Interviewer: The target is a Fido domain-containing protein from the DPANN group.

Target sequence: MLEKNEVIKMKKNGIIILDKEEIIETNKIFNSGKLINESLDFLEAKIKAKKLRKDIKESIAAIACIYWNEIIINHPFIDGNKRTSVEVMLNFLHSNNFRIKCEMNSLIYMSLKIANKDIPQEKLIAWVLEKLEARK

Starting binder sequence: MTKEEKKEALKELNKLADEWLERQGADDEEYNKKMKKEFEKVMKKYGIKIKVDDPKKVRKAIFNLAFDLAEELDLPKE

This is the structural model for those sequences.
């Protein structure tokens, strides 16, 4: 049994949620994983409190955008917050049997728009939802 | 690297990332080994000294470098 490397998956009404430790491990691939604030704790609380939409696909898109936007905006890590946010969002989608159909350059561009506060949350959700596909 | 070399390297890295996105998150060992070889070809072509020993980490290395190059090319400083 691999105690040290096991991650217990949290669920919210059947949706798999990535915990704080998973987000930290993702940043460790890009940077140090060292936190400079407590925003990841607020992120977890925000997702746990999130009122789900009637359509599962819309709920998935909304939660994916919480991960993407909040990590960039609240800057929990010393560095690598943009790339961490994208990887966390993609891991969330994949864990829930979804994928985003777009080019990597689009993810980079949208991340820059989020960082510059150039896109309202509902527009980001609509953008993701339009490109969201169930995985086969 | 010149600005033009960074743009070309970024295009090649994005192409590799796009292949991963198209496979719907395929994490099988064979695909990861293939992507490692492709990543190494790009690193050699542009003289970039990044090594990734674990094929499972190649996708993230591609994303990491793509974001670095994009930031060097287009982002305002701080």
């Amino acid at each position: 049994m691999l105690e040290k490397n096991e991650v217990i998956k949290m669920k919210k009404n059947g949706i798999i949620i990535l915990d704080k430790e998973e987000i930290i491990e993702t940043n460790k691939i890009f940077n140090s994983g060292k936190l400079i604030n407590e925003s990841l704790d607020f992120l977890e609380a925000k997702i746990k409190a999130k009122k789900l939409r009637k359509d599962i696909k819309e709920s998935i898109a909304a939660i994916a955008c919480i991960y993407w936007n909040e990590i960039i905006i609240n800057h929990p890590f010393i560095d690598g917050n943009k790339r961490t946010s994208v990887e966390v969002m993609l891991n969330f989608l994949h864990s829930n049997n979804f994928r985003i159909k777009c080019e990597m350059n689009s993810l980079i561009y949208m991340s820059l728009k989020i960082a510059n506060k150039d896109i309202p949350q509902e527009k980001l959700i609509a953008w993701v939802l339009e490109k969201l596909e169930a995985r086969k | 690297m010149t600005k033009e070399e960074k743009k070309e390297a970024l295009k090649e890295l994005n192409k590799l990332a796009d292949e991963w996105l198209e496979r719907q998150g395929a994490d099988d060992e064979e695909y990861n080994k293939k992507m490692k070889k492709e990543f190494e070809k790009v690193m050699k072509k542009y003289g970039i000294k990044i090594k990734v020993d674990d094929p499972k980490k190649v996708r993230k290395a591609i994303f990491n470098l793509a974001f670095d190059l994009a930031e060097e090319l287009d982002l305002p400083k701080e």

Designer: All the structures here are computed, so every effect on binding is a prediction rather than a measurement.

Interviewer: What does E22Q do in the binder's first helix?

Designer: The starting design has no reliable placement on the target, so E22 has no known partner. Predicted binding is about the same. Q22 forms a hydrogen bond involving backbone with target R99, apparently too little to matter. The starting design remains the template, the best design so far, on which each variant is built.

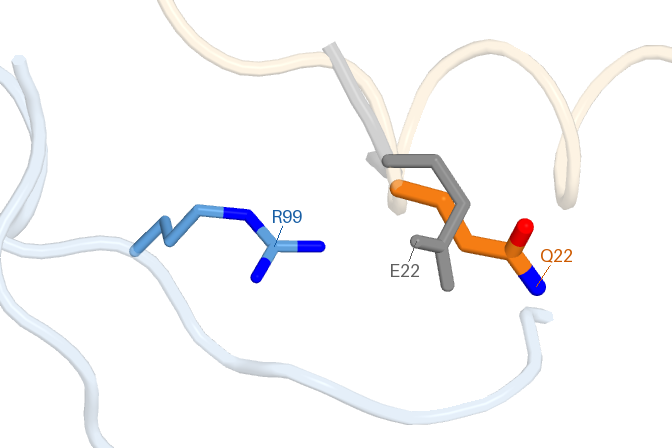
E22Q beside target R99, with the old side chain in gray, the new one in orange and target residues in blue. In every panel, a dashed line is a polar contact in that particular model; some don't hold up in repeat predictions, and the text doesn't count them.

Interviewer: And A66E, in the third helix?

Designer: The alanine's contacts are likewise unknown. This variant is predicted to bind worse, and its placement stays uncertain. A longer, charged side chain may be hard to accommodate, but no contacts confirm that.

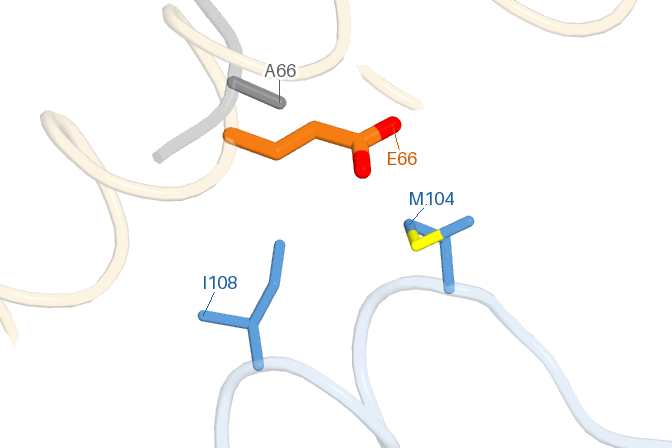
A66E with target M104 and I108.

Interviewer: What about A17R, in the first helix?

Designer: A17 has no established partner either. Predicted binding worsens, again without a trustworthy pose. Arginine's bulk or charge could be responsible.

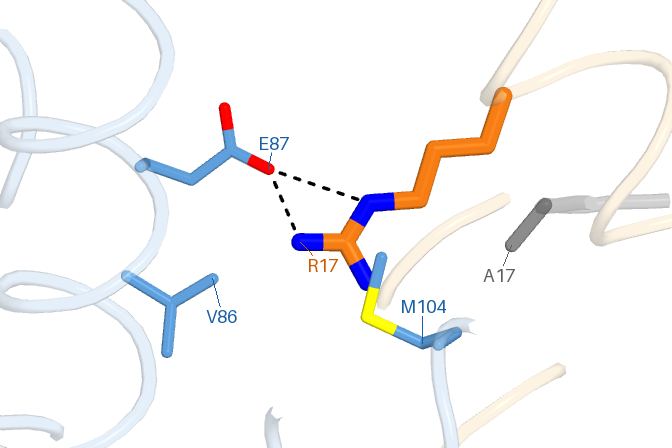
A17R with target V86, E87 and M104.

Interviewer: F67Y adds a hydroxyl to a ring in the third helix. What follows?

Designer: What F67 touches is unresolved in the template. The tyrosine variant is expected to bind worse. It too lacks a dependable pose, so the cause is unclear, though burying a hydroxyl without a partner is generally costly.

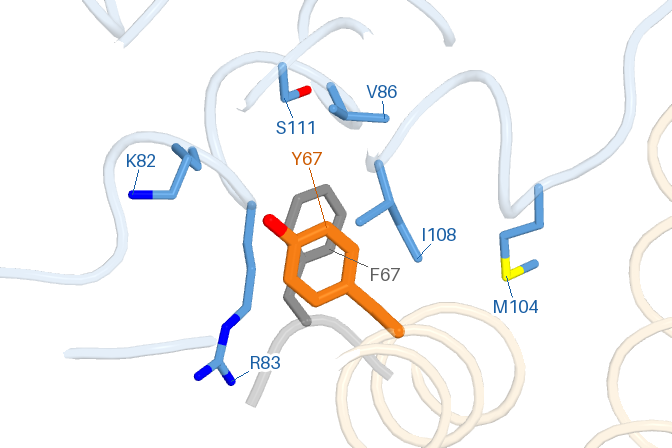
F67Y with target residues including K82, R83, V86 and I108.

Interviewer: What if A66 loses its methyl group, with A66G?

Designer: From the same unplaced alanine, the prediction is worse binding, and the complex stays unsettled. Since glutamate and glycine both fare worse, this position may suit a small, nonpolar residue that favors a helix.

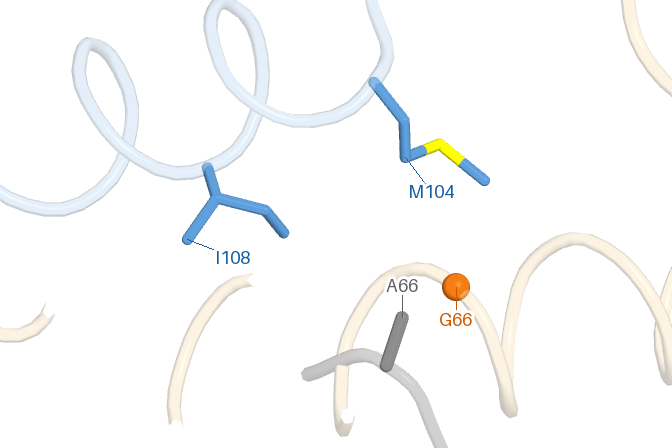
A66G with target M104 and I108.

Interviewer: How does N14Q fare in the first helix?

Designer: N14 has no assignable contacts, and the replacement leaves predicted binding essentially unchanged. Q14 lies against target N105 and hydrogen-bonds to it, but a longer amide seems to offer no net advantage.

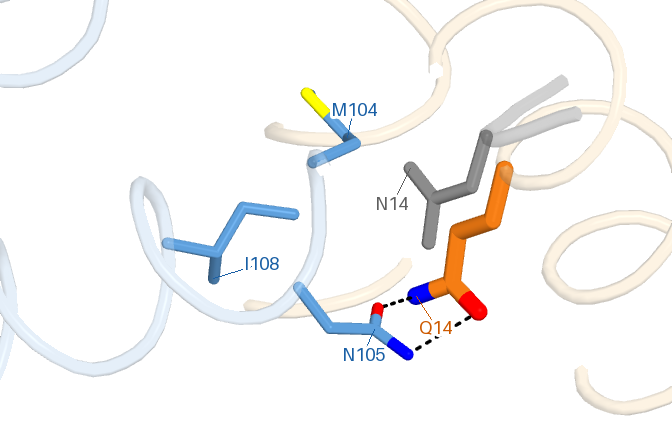
N14Q with target M104, N105 and I108.

Interviewer: And N64T, in the third helix?

Designer: The asparagine's partners are undetermined. The variant is predicted to bind about as well as the template. T64 rests against target R83, a contact that appears insufficient to improve the interface.

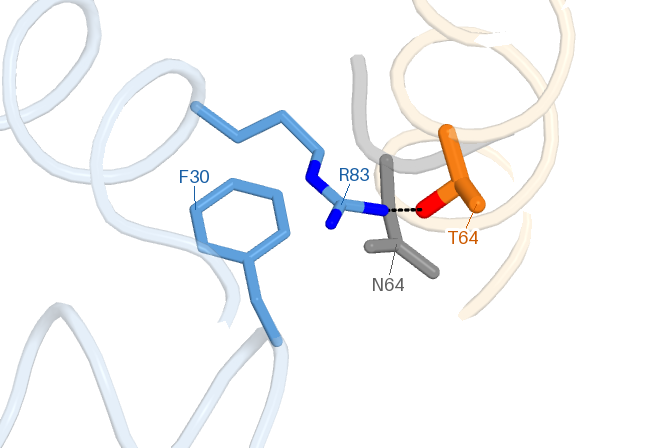
N64T with target F30 and R83.

Interviewer: Next door, what does F63L do?

Designer: F63 cannot yet be placed against any target residue. There is little change in predicted binding, and the pose remains doubtful. That leaves open whether the position prefers an aromatic or an aliphatic side chain.

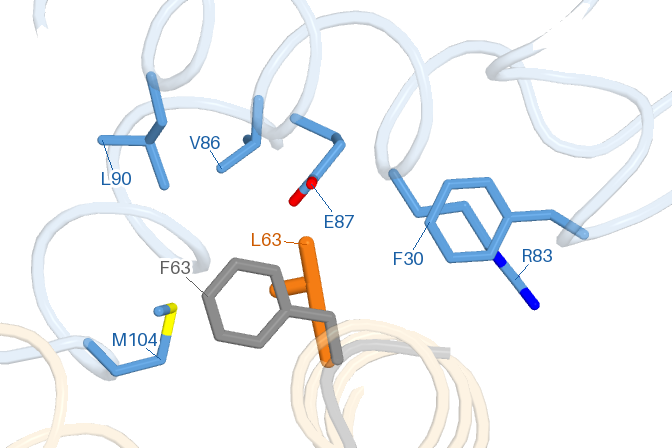
F63L with target residues including F30, R83, V86 and M104.

Interviewer: E71K reverses a charge in the third helix. What happens?

Designer: E71 has no defined contacts to go by. With lysine, the design is predicted to bind worse and still has no reliable placement. Repulsion from positive target residues is possible, but unproven.

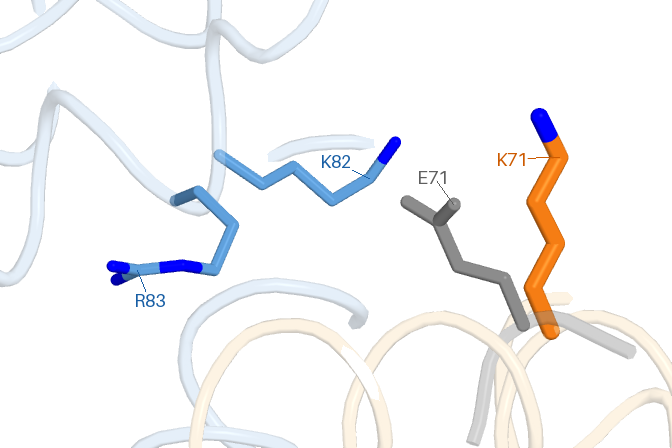
E71K with target K82 and R83.

Interviewer: What about Q24Y, in the loop after the first helix?

Designer: Q24 also has no known partner. This variant is predicted to bind far better and becomes the template. Y24 nestles against target E87, L90, N91 and H94, hydrogen-bonding to E87 and to the backbone of N91. Tyrosine combines a broad, rigid ring with a polar tip, which probably lets it anchor the binder on this partly nonpolar, partly polar patch.

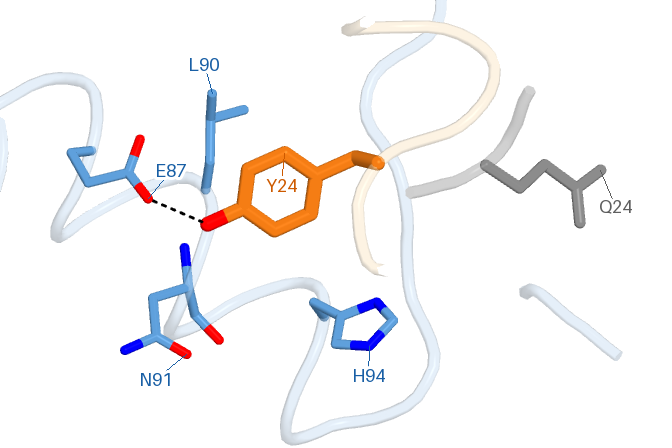
Q24Y with target E87, L90, N91 and H94, the previous binder overlaid on this variant's pose.

Interviewer: On that template, what does A17S do?

Designer: A17 sits against target M104. Serine is expected to make binding worse. S17 still touches M104, so the contacts alone don't explain it. Arginine also fared worse on the earlier template, suggesting that a small, nonpolar side chain best suits this spot beside the methionine.

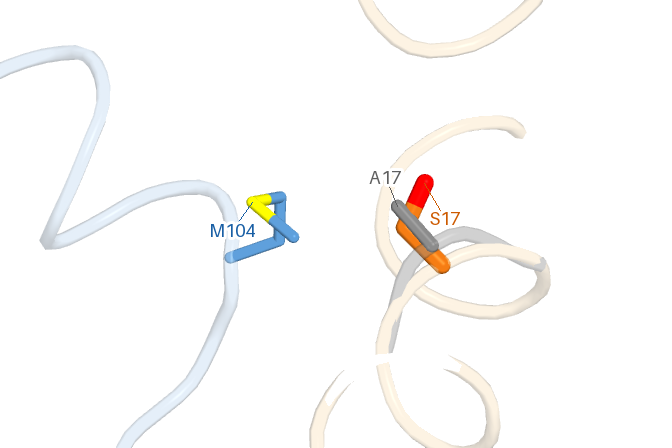
A17S with target M104.

Interviewer: And L21P, one turn along the first helix?

Designer: L21 fits among target L90, C102, M104 and L107. Predicted binding is far worse. P21 keeps no consistent contact with the target, and binder Y24 loses its hydrogen bond to E87 and its packing with E87 and L90. Binder N14 gains a hydrogen bond to the backbone of target N105, which seems poor compensation. Proline likely both vacates a hydrophobic patch and distorts the helix leading to Y24.

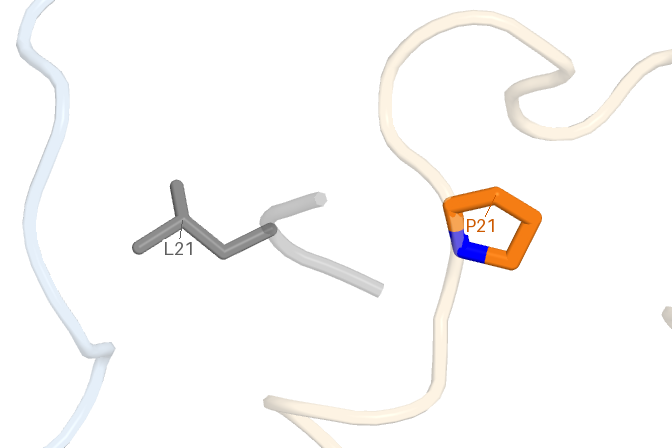
L21P, with the previous binder overlaid on this variant's pose and no target residue close enough to draw.

Interviewer: What happens at position 14 with N14L?

Designer: In the template, N14 touches target N105 and hydrogen-bonds to it. The leucine variant is predicted to bind better, so it is carried forward. L14 gives up the hydrogen bond but contacts both M104 and N105. Binder W20 also gains contact with target L90 and M104, while binder R59 loses a salt bridge with target E87. Glutamine made little difference on the earlier template, so nonpolar coverage around M104 may matter more than hydrogen bonding here.

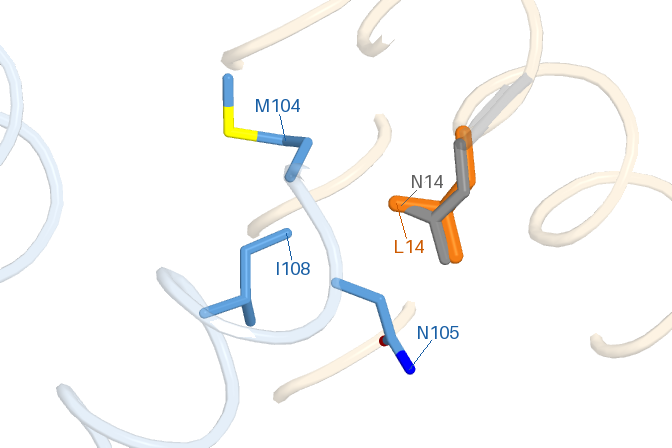
N14L with target M104, N105 and I108.

Interviewer: How about K60Y, in the third helix?

Designer: K60 leans on target I29. The prediction is better binding, and this variant becomes the template. Y60 retains I29, adds contact with target F30 and E87, and hydrogen-bonds to E87. Elsewhere, binder E71 gains contact with target L112 and binder F67 loses contact with target V86. The ring probably covers the hydrophobic I29 and F30 more fully than lysine can, while its hydroxyl serves the neighboring acid.

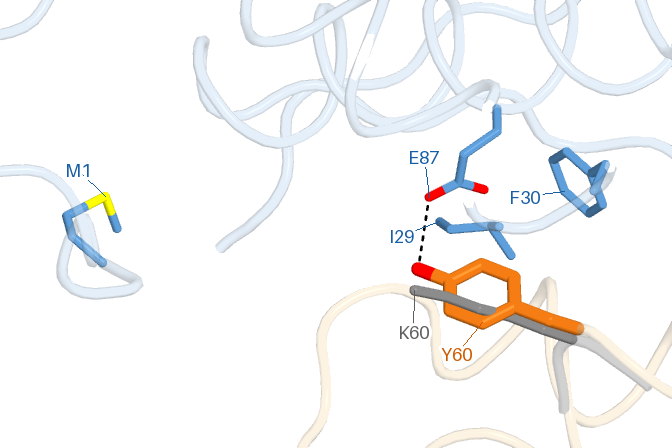
K60Y with target M1, I29, F30 and E87.

Interviewer: What does the charge reversal K7E do in the first helix?

Designer: K7 makes no persistent contact with the target. Predicted binding hardly moves. E7 finds no regular partner either, so the position presumably lies outside the interface.

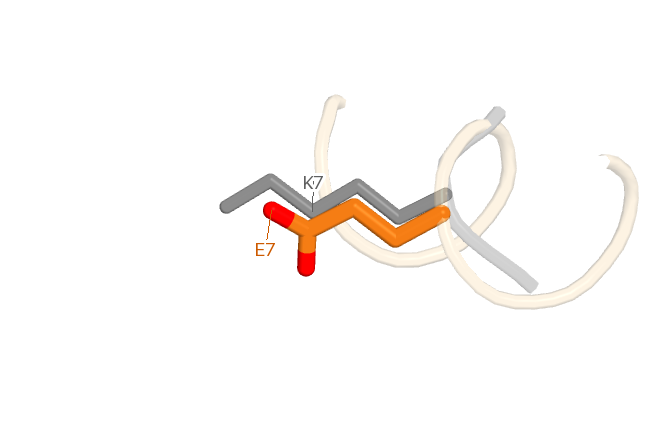
K7E, with no target residue close enough to draw.

Interviewer: And D74E, in the loop after the third helix?

Designer: D74 has no lasting target contact. The variant is expected to bind much as the template does. The longer E74 reaches target L112, but an acidic side chain brushing a leucine probably adds little.

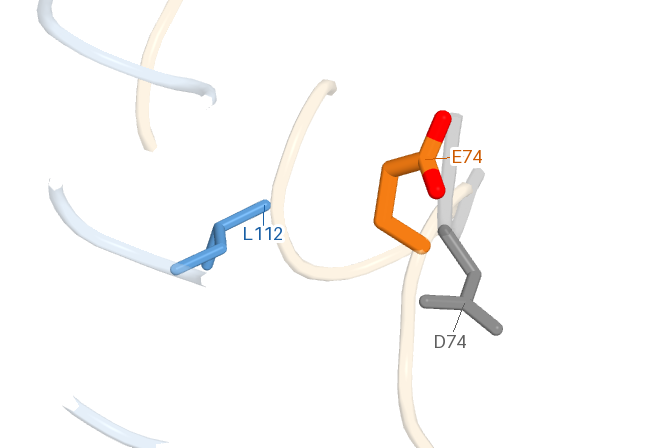
D74E with target L112.

Interviewer: What about N64S?

Designer: In this template, N64 hydrogen-bonds to target R83. Predicted binding stays about level, and the template is kept. S64 only grazes target F30 and R83. Threonine was also neutral on the starting design, so the asparagine's hydrogen bond appears dispensable.

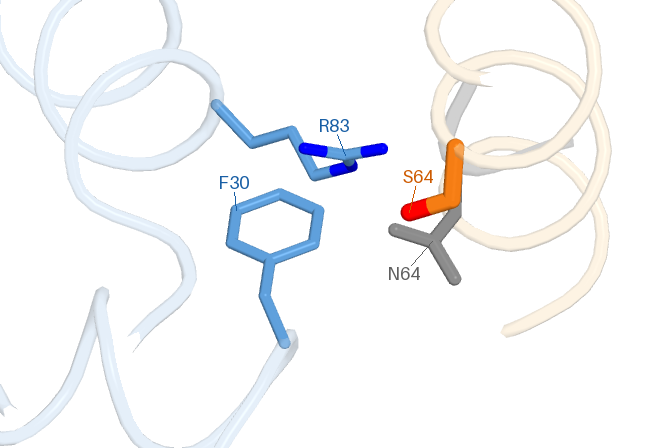
N64S with target F30 and R83.

Interviewer: Which design comes out best overall?

Designer: The one carrying Q24Y, N14L and K60Y. It is predicted to bind far better than the starting design, and its modeled interface is confident.

Final binder sequence: MTKEEKKEALKELLKLADEWLERYGADDEEYNKKMKKEFEKVMKKYGIKIKVDDPKKVRYAIFNLAFDLAEELDLPKE

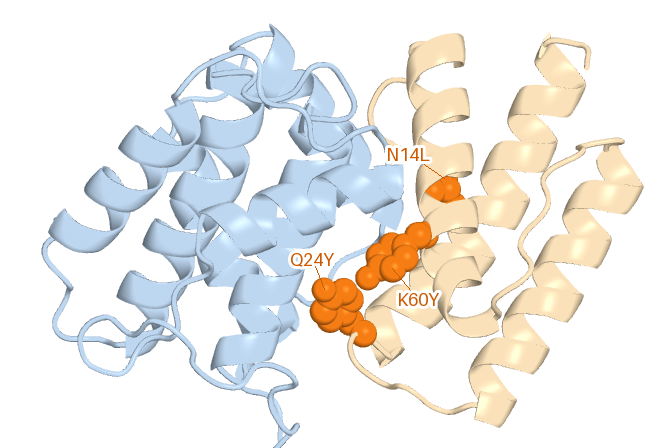
The whole final complex, with the target in pale blue, the binder in pale orange and the side chains that differ from the start as orange spheres.

Interviewer: What does this target want from a binder?

Designer: The predictions favor tyrosines where nonpolar surface meets hydrogen-bond partners. Binder Y24, the largest gain, sits against target L90, N91 and H94, and binder Y60 covers target I29 and F30. Both hydrogen-bond to target E87.

They also favor a hydrophobic helix face around target M104, made of binder L14, a small A17, W20 and L21, which reaches target L90, C102 and L107 as well. From the third helix, binder F63 meets target F30, R83, V86 and M104, while binder F67 meets target K82, R83, I108 and S111.

Binder acids complement the target's positive residues, with E22 pairing with R99, D68 with R83, and E71 with K82 and R83. That suggests in hindsight why E71K fares worse, although E22Q was neutral on the starting design. Binder positions 7, 64 and 74 tolerate the replacements tried.

Above all, the predictions argue against proline at binder position 21, and also against arginine or serine at 17. With less structural support, they disfavor glutamate or glycine at 66, tyrosine at 67 and lysine at 71.